# Substitutions in a nanobody against a DUF4873 protein

The nanobody covers a face of β-strands and adjoining loops on a DUF4873 domain-containing protein from Streptomycetaceae. This surface mixes glutamates and arginines with an exposed valine and phenylalanine.

Target sequence: MGTSSYEGPAMVLAGGLEIRVHAELTAETPRHGQTGWRGTLQAEEAGEDFESMHESHSGRLRLYDGREGAFTVTRAVQGFGRTTLRITGSGSIPF

Starting nanobody: QVQLVESGGGLVQPGRSLRLSCAASGYDLSGSDTAWYRQAPGKQRELVASISIAGRTEYADSVKGRFTISRDNGKNTVYLQMNSLKPEDTAVYYCNVDLDEYWGQGTQVTVSS

Predicted structure:
């Protein structure tokens, strides 16, 4: 089975906040009939709202073309002056 | 189980090159962020280079233009090409996958006359 992916701008929707991010997403190989997805998010601009996202643990991601997927945050790491969030999809692949 | 095996370290003279490898088993690097960190004795571990899921690379200012990170998905391996090595590059270099999720054992790089 081929693997779909997405790289580009997206919007994080969490707790009434909308945060512009760069998203890099990939599908996971299906296990028992369901395809998962995962990836990373980096805020396009530094800001306290994105830094607090990892404490919320979950959100929705709206892609450039309007498709949305739900996700959970599994890890946050600082590097090169910014925070990167690792996410795992909690529902259907939006891409 | 996930295993990361670093190799390619050694003792070299200043100005020489080394290539570090991080071979993964039990985990697919093509869908992962991978990074190289280094730690010198008595210093904090520092992020040296990263390659994202999409292949975007970033480097610490101290190594820009000298180090190149790359990924070979067919071999499930990430590399760090280190050119023009300096004594201050002396450290244990660690491979990291998926933002602190998995770490290798480290490989020693020593740059000395």
């Amino acid at each position: 089975m081929g693997t779909s992916s997405y790289e580009g701008p997206a919007m994080v929707l969490a707790g009434g906040l909308e945060i512009r991010v760069h998203a890099e997403l990939t599908a996971e190989t299906p296990r028992h009939g369901q395809t998962g997805w995962r990836g990373t998010l980096q805020a396009e601009e530094a800001g306290e709202d994105f830094e607090s996202m990892h404490e919320s643990h979950s959100g929705r991601l709206r892609l450039y073309d309007g498709r949305e997927g739900a996700f959970t945050v599994t890890r946050a790491v600082q590097g090169f002056g910014r925070t990167t969030l690792r996410i795992t999809g909690s529902g259907s692949i939006p891409f | 189980q996930v295993q990361l095996v670093e190799s390619g370290g050694g003792l070299v003279q200043p100005g020489r090159s080394l290539r570090l490898s991080c071979a993964a088993s039990g985990y697919d690097l093509s869908g992962s962020d991978t990074a190289w960190y280094r730690q010198a004795p008595g210093k904090q571990r520092e992020l040296v280079a990263s390659i994202s899921i999409a292949g975007r690379t970033e480097y610490a200012d101290s190594v820009k233009g000298r180090f190149t990170i790359s990924r070979d998905n067919g071999k499930n391996t990430v590399y760090l090409q280190m050119n023009s090595l300096k004594p201050e590059d002396t450290a244990v270099y660690y491979c990291n996958v998926d933002l602190d999720e998995y770490w290798g054992q480290g490989t020693q790089v020593t740059v000395s006359s």

All structures and binding outcomes here come from computation, not measurement. Numbering runs sequentially along each chain and follows no antibody scheme.

At the start, the binder's CDR2 sits against target Glu24 and reaches Phe80 and Arg82. CDR1 meets target Arg38, while CDR3 lies across target Arg38, Arg75, Val77, Thr84 and Arg86. Each mutant is compared with the baseline, the best design so far.

## Ser52Gly

Following Ser52Gly, the binder is predicted to bind more weakly. The CDR2 serine hydrogen-bonds to target Glu24, which glycine hardly reaches. Binder Ala54 and Arg56 also lose their polar bonds to that glutamate, suggesting that the hydroxyl helps organize its neighbours. Serine stays.

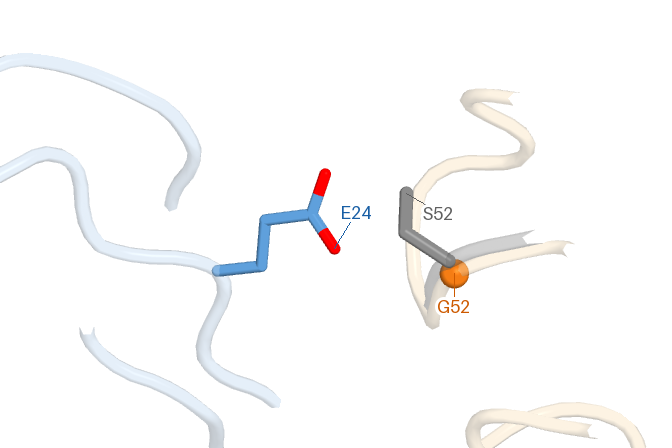
Ser52Gly beside target Glu24, with the old side chain gray, the new one orange and target residues blue. Throughout, dashed lines are the polar contacts of just the one model drawn; the text counts only contacts that most of the models share.

## Gly31Ala and Asp100Gly

I'd call Gly31Ala with Asp100Gly a predicted winner, and it becomes the baseline. Ala31 in CDR1 keeps the backbone hydrogen bond to target Arg38, while position 100 in CDR3 only grazes the target before and after. These contacts do not explain the gain.

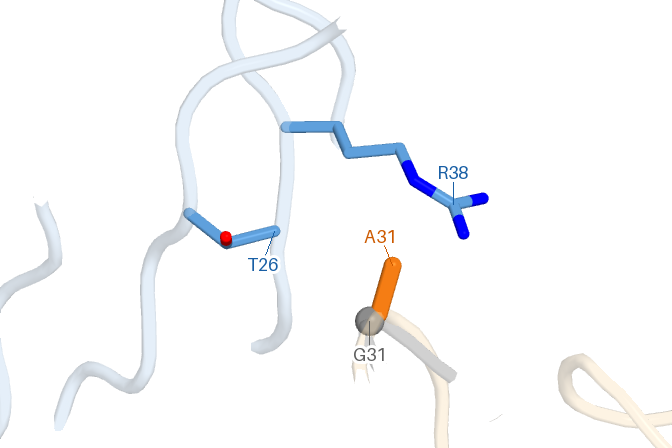
Gly31Ala with target Thr26 and Arg38.

## Ala54His and Gly100Tyr

With Ala54His and Gly100Tyr, modelled binding drops sharply. His54 in CDR2 hydrogen-bonds to target Ser5 and Glu24, and Tyr100 rests on target Val77. However, binder Ile53 loses its backbone hydrogen bond and packing with target Glu24. The larger histidine may displace the loop, though its effect is not isolated.

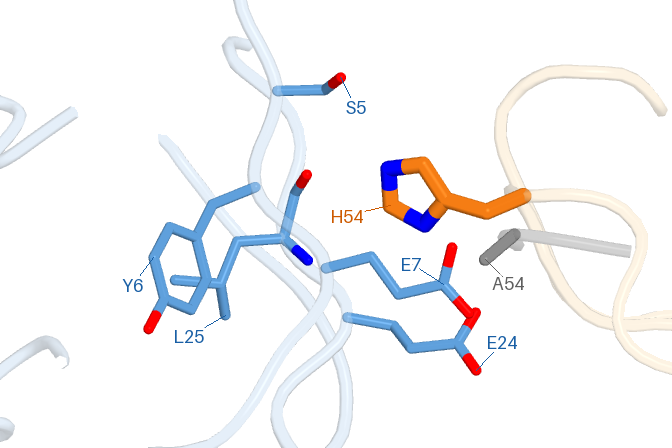
Ala54His near target Ser5, Glu7 and Glu24.

## Tyr27Arg, Ser50Phe and Asp98Glu

This triple mutant is predicted to associate far less readily than the baseline. In CDR1, Arg27 trades tyrosine's hydrogen bond to target Arg38 for a potentially repulsive pairing of positive charges. Binder Phe50 gains packing against target Phe80, and Glu98 keeps the salt bridges to target Arg38 and Arg86. Other CDR2 contacts are lost, so repulsion is only one possible cause.

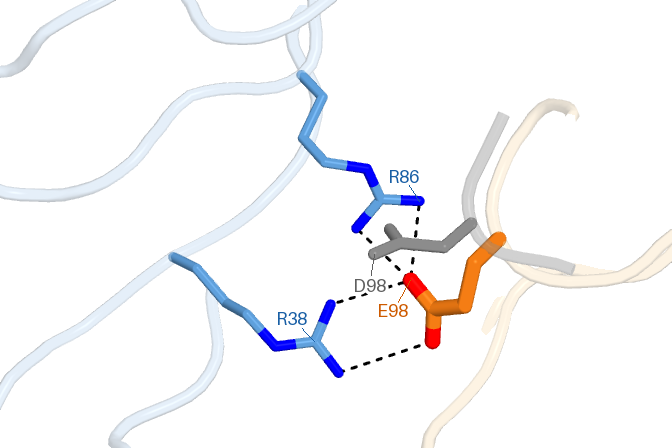
Asp98Glu with target Arg38 and Arg86.

## Ile53Phe

For Ile53Phe, the computed call is worse. The ring lies against target Glu24 and Leu25, but binder positions 53 and 54 both lose their backbone hydrogen bonds to Glu24. Accommodating the extra bulk probably pulls the CDR2 backbone out of position.

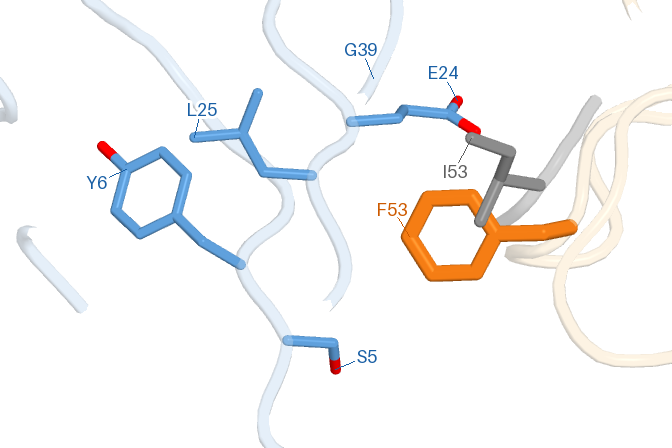
Ile53Phe near target Glu24, Leu25 and Gly39.

## Ala31Ser

The Ala31Ser mutant brings no predicted gain or loss. Both residues bond to target Arg38 through the backbone, which may be why an added hydroxyl matters little. Alanine stays.

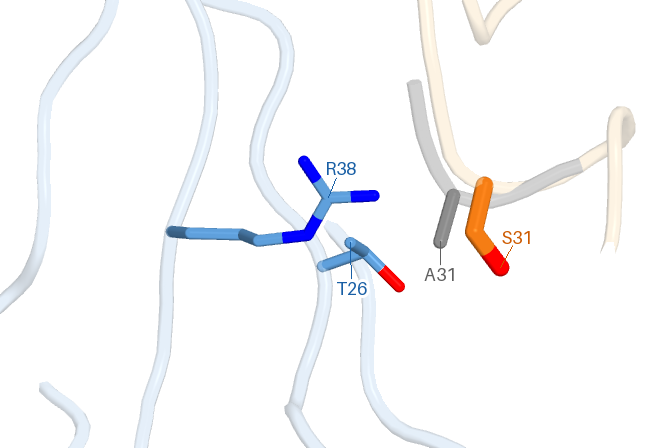
Ala31Ser with target Thr26 and Arg38.

## Asp98Arg

Following Asp98Arg, predicted binding is much weaker. The CDR3 aspartate forms salt bridges with target Arg38 and Arg86, whereas the mutant cannot be placed reliably on the target. Putting a positive charge beside those arginines is the likely problem.

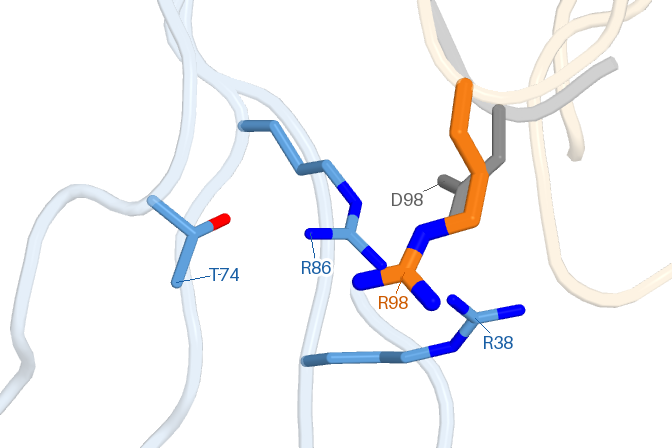
Asp98Arg laid onto the earlier design's pose, near target Arg38 and Arg86.

## Asp33Leu, Ser52Arg and Arg56Lys

I'd call this combination a heavy loser in predicted binding. In the baseline, binder Ser52 and Arg56 both bond to target Glu24, and Arg56 also reaches target His22 and Gln42. Disturbing that network may outweigh any relief from removing binder Asp33, a like charge near the glutamate. The mutant's own contacts are too uncertain to read.

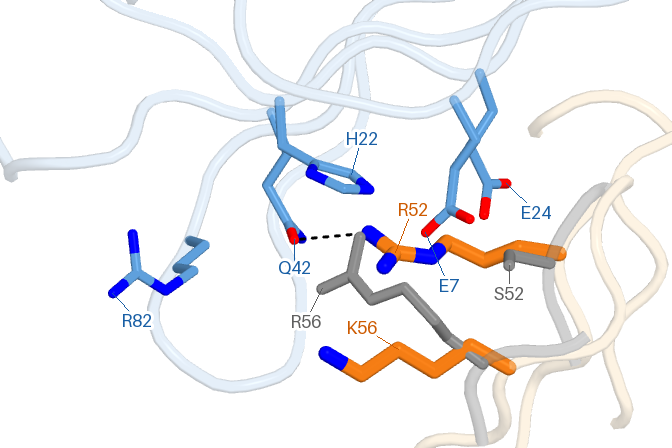
Ser52Arg and Arg56Lys near target His22, Glu24 and Gln42.

## Asp33Tyr, Ala54Ser and Leu99Phe

With these three substitutions, modelled binding falls steeply, and no dependable arrangement of the complex emerges. In the baseline, binder Ala54 fits against target Glu7 and Glu24, and Leu99 against target Val77, Thr84 and Arg86. Every replacement is larger, so crowding is plausible, but none can be singled out.

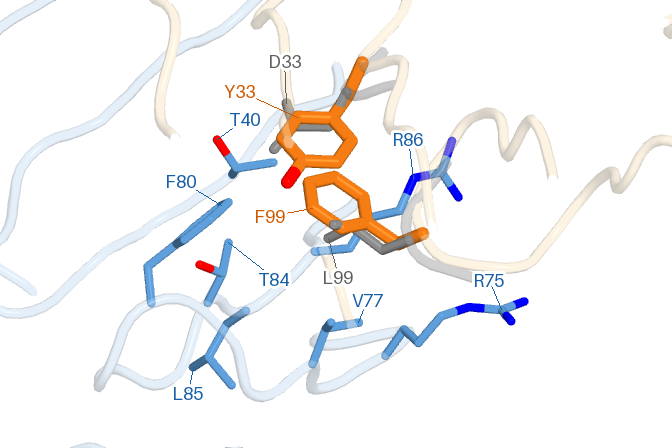
Leu99Phe and Asp33Tyr near target Thr40, Val77, Thr84 and Arg86.

## Arg56Gln and Glu101Arg

This pair is expected to associate far less readily than the baseline. Gln56 cannot keep the salt bridge to target Glu24, and Arg101 reverses a CDR3 charge that pairs with target Arg75. Lost charge complementarity is a reasonable inference, although the mutant's placement is unresolved.

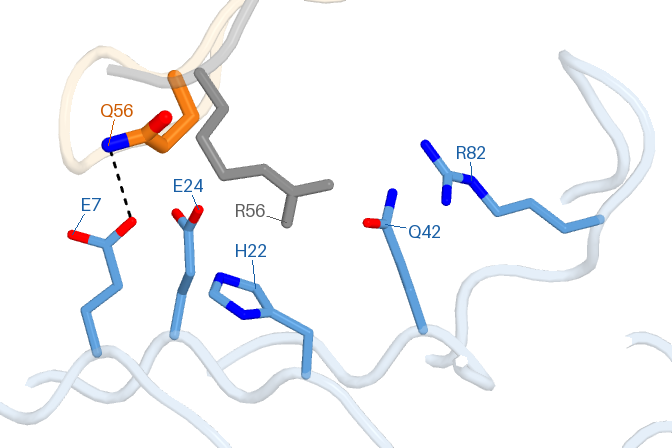
Arg56Gln with target His22, Glu24, Gln42 and Arg82.

## Ser52Gln

For Ser52Gln, the computed call is far worse, with no trustworthy bound structure. Glutamine can donate hydrogen bonds, but it is probably too long to reproduce serine's bond to target Glu24. Together with the glycine result, this suggests a need for both small size and a polar group.

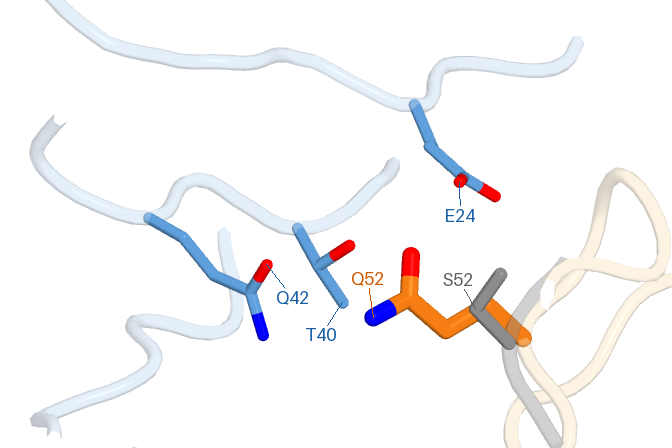
Ser52Gln with target Glu24, Thr40 and Gln42.

## Ser50Ile

The Ser50Ile mutant is a keeper, predicted to bind better, and becomes the baseline. Serine in this CDR2 position only brushes target Phe80, whereas isoleucine settles against it. Covering the aromatic ring with a hydrophobic side chain likely explains the gain, even though binder Asp98 loses its packing against target Arg86.

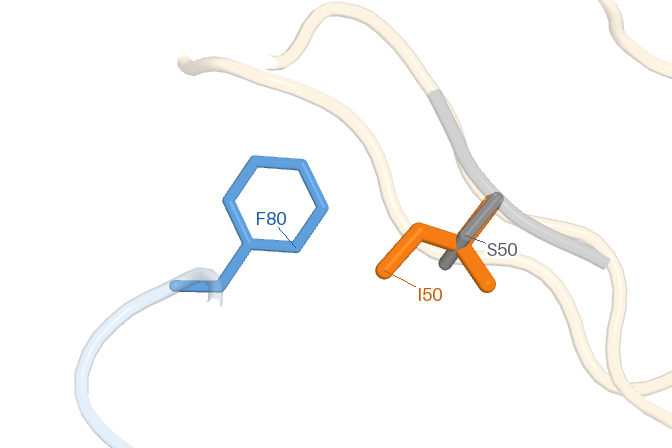
Ser50Ile beside target Phe80.

## Ile50Tyr and Glu101Asp

Following Ile50Tyr and Glu101Asp, the binder is predicted to bind much more weakly. Tyr50 still contacts target Phe80, and Asp101 forms salt bridges with target Arg75 and Arg86. Packing is lost, however, between position 101 and target Arg75, and between framework Leu47 and target Gly79. With other contacts gained, the size of the drop has no clear explanation.

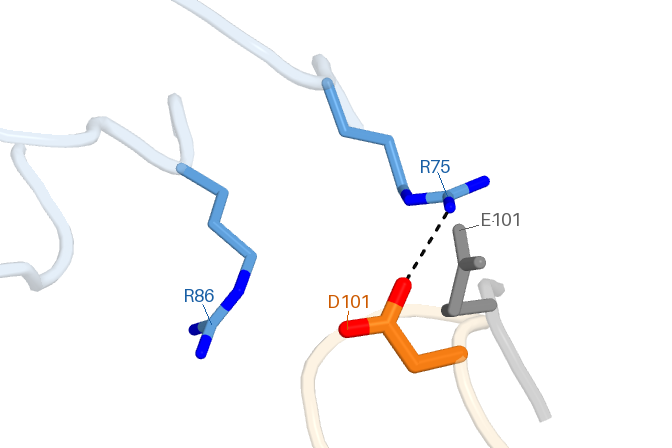
Glu101Asp with target Arg75 and Arg86.

## Asp98Tyr

I'd call Asp98Tyr a predicted loser by a wide margin. The bulky, neutral ring cannot replace the salt bridges to target Arg38 and Arg86, and the mutant finds no convincing placement. As with arginine here, loss of the negative charge seems costly.

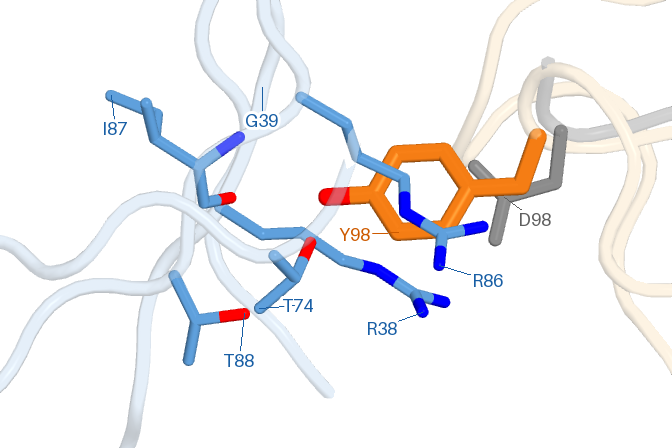
Asp98Tyr near target Arg38, Arg86 and Thr88.

## Leu99Arg

With Leu99Arg, modelled binding drops a long way. Arg99 keeps the backbone bond to target Arg75 and the contact with Val77, and adds a hydrogen bond to Thr84. It loses leucine's packing against target Arg86, however, and its charge probably suits this arginine-rich patch poorly.

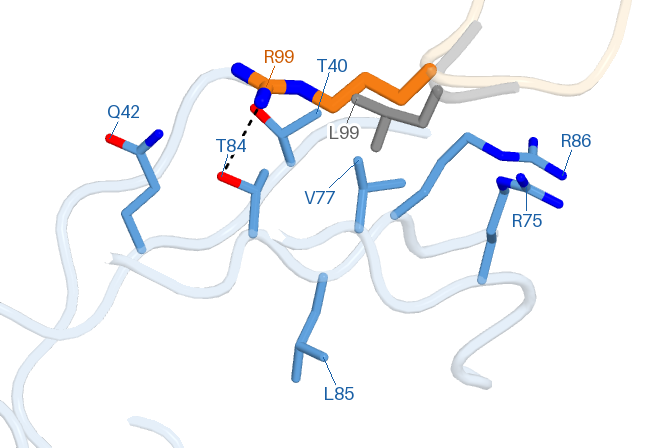
Leu99Arg among target Arg75, Val77, Thr84 and Arg86.

## Asp28Thr, Tyr59Phe and Gly100Glu

This mutant is predicted to associate more readily than the baseline and replaces it. Where binder Asp28 has no lasting contact, Thr28 lies against target Glu28 and Pro30 and makes a backbone-to-backbone hydrogen bond with the proline. Binder Val2, Tyr27 and Ser30 also engage that loop, although Tyr27 gives up its bond to target Arg38.

Binder Glu100 now rests on target Val77, while position 59 still only skims target Phe80. The broader CDR1 contact is a plausible source of the gain, but the substitutions are not tested separately.

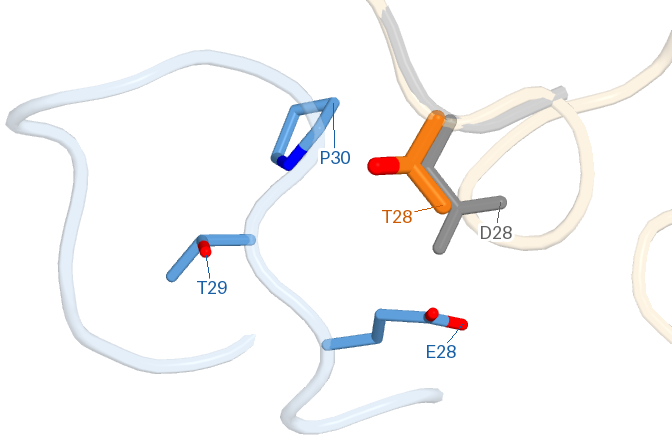
Asp28Thr with target Glu28, Thr29 and Pro30.

## Ile50Leu and Tyr102Ala

For Ile50Leu with Tyr102Ala, the computed call is far worse. Leu50 still touches target Phe80, but Ala102 in CDR3 loses tyrosine's hydrogen bond to target Arg31. Binder Ile53 also loses its backbone bond to target Glu24. Either substitution, or both, could be responsible.

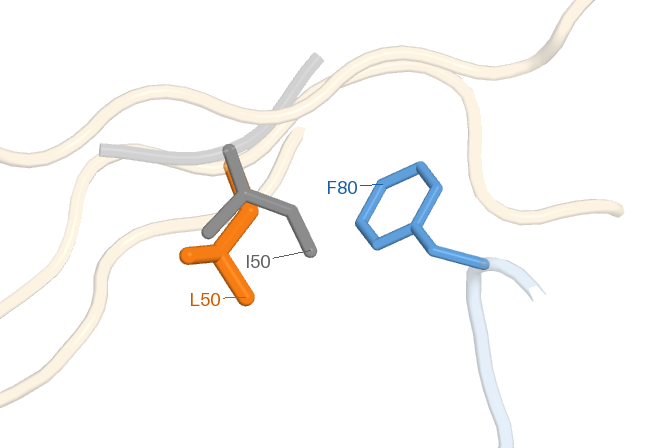
Ile50Leu beside target Phe80.

## Asp33Tyr and Glu100Asp

The Asp33Tyr and Glu100Asp mutant is one to drop, with much poorer predicted binding. Tyr33 meets target Thr40, and Asp100 leaves target Val77 for a salt bridge with Arg31. Meanwhile, binder Asp98 loses its bridge to target Arg86 and CDR1 loses some packing against target Glu28 and Pro30, which may outweigh the additions.

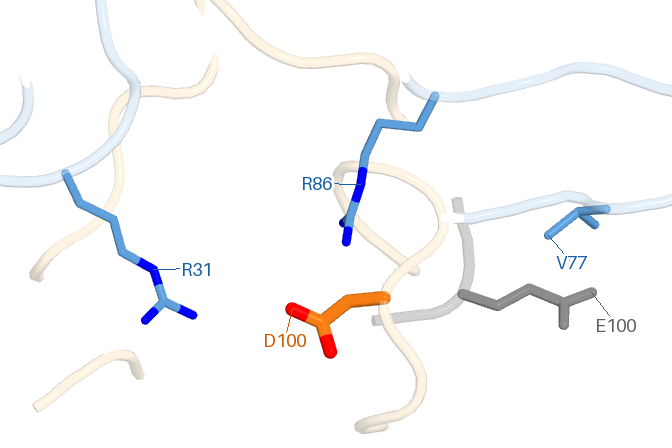
Glu100Asp with target Arg31, Val77 and Arg86.

## The resulting design

The best design carries Asp28Thr, Gly31Ala, Ser50Ile, Tyr59Phe and Asp100Glu, the last reached by way of glycine. It is predicted to bind far better than the starting nanobody, and its interface is modelled with confidence.

Final sequence: QVQLVESGGGLVQPGRSLRLSCAASGYTLSASDTAWYRQAPGKQRELVAIISIAGRTEFADSVKGRFTISRDNGKNTVYLQMNSLKPEDTAVYYCNVDLEEYWGQGTQVTVSS

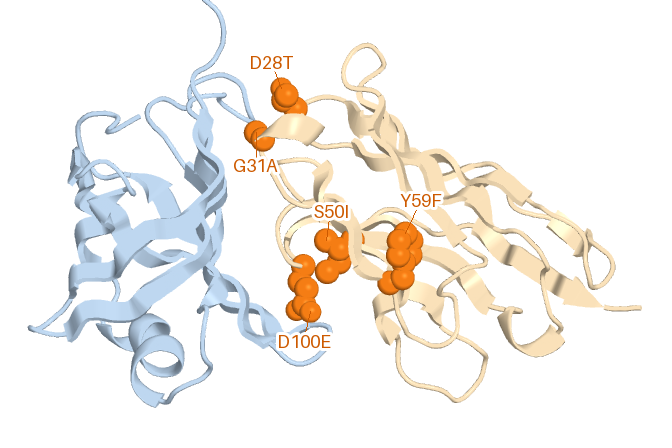
The whole final complex, with the target pale blue, the binder pale orange and side chains that differ from the start as orange spheres.

## What this target wants

Around target Glu24, the predictions favor a compact CDR2: a small hydroxyl at binder position 52, undisturbed backbone bonds from Ile53 and Ala54, and a positive Arg56. Target Phe80 is better served by isoleucine than serine at binder position 50. Leucine and aromatics there appear only in losing combinations, so their individual effects remain open.

Against the target's arginine patch, the predictions favor an acidic CDR3, especially Asp98, with hydrophobic Leu99 beside it and Glu101 retained. The best design also engages the target loop from Glu28 to Arg31 through binder Thr28, its neighbours and Tyr102. Binder position 31 accepts alanine or serine.

The predictions argue against positive charge at binder positions 98 and 99, removing the acid at 98, and extra bulk at 52 or 53. New contacts tend not to pay when they cost the existing bonds to target Glu24.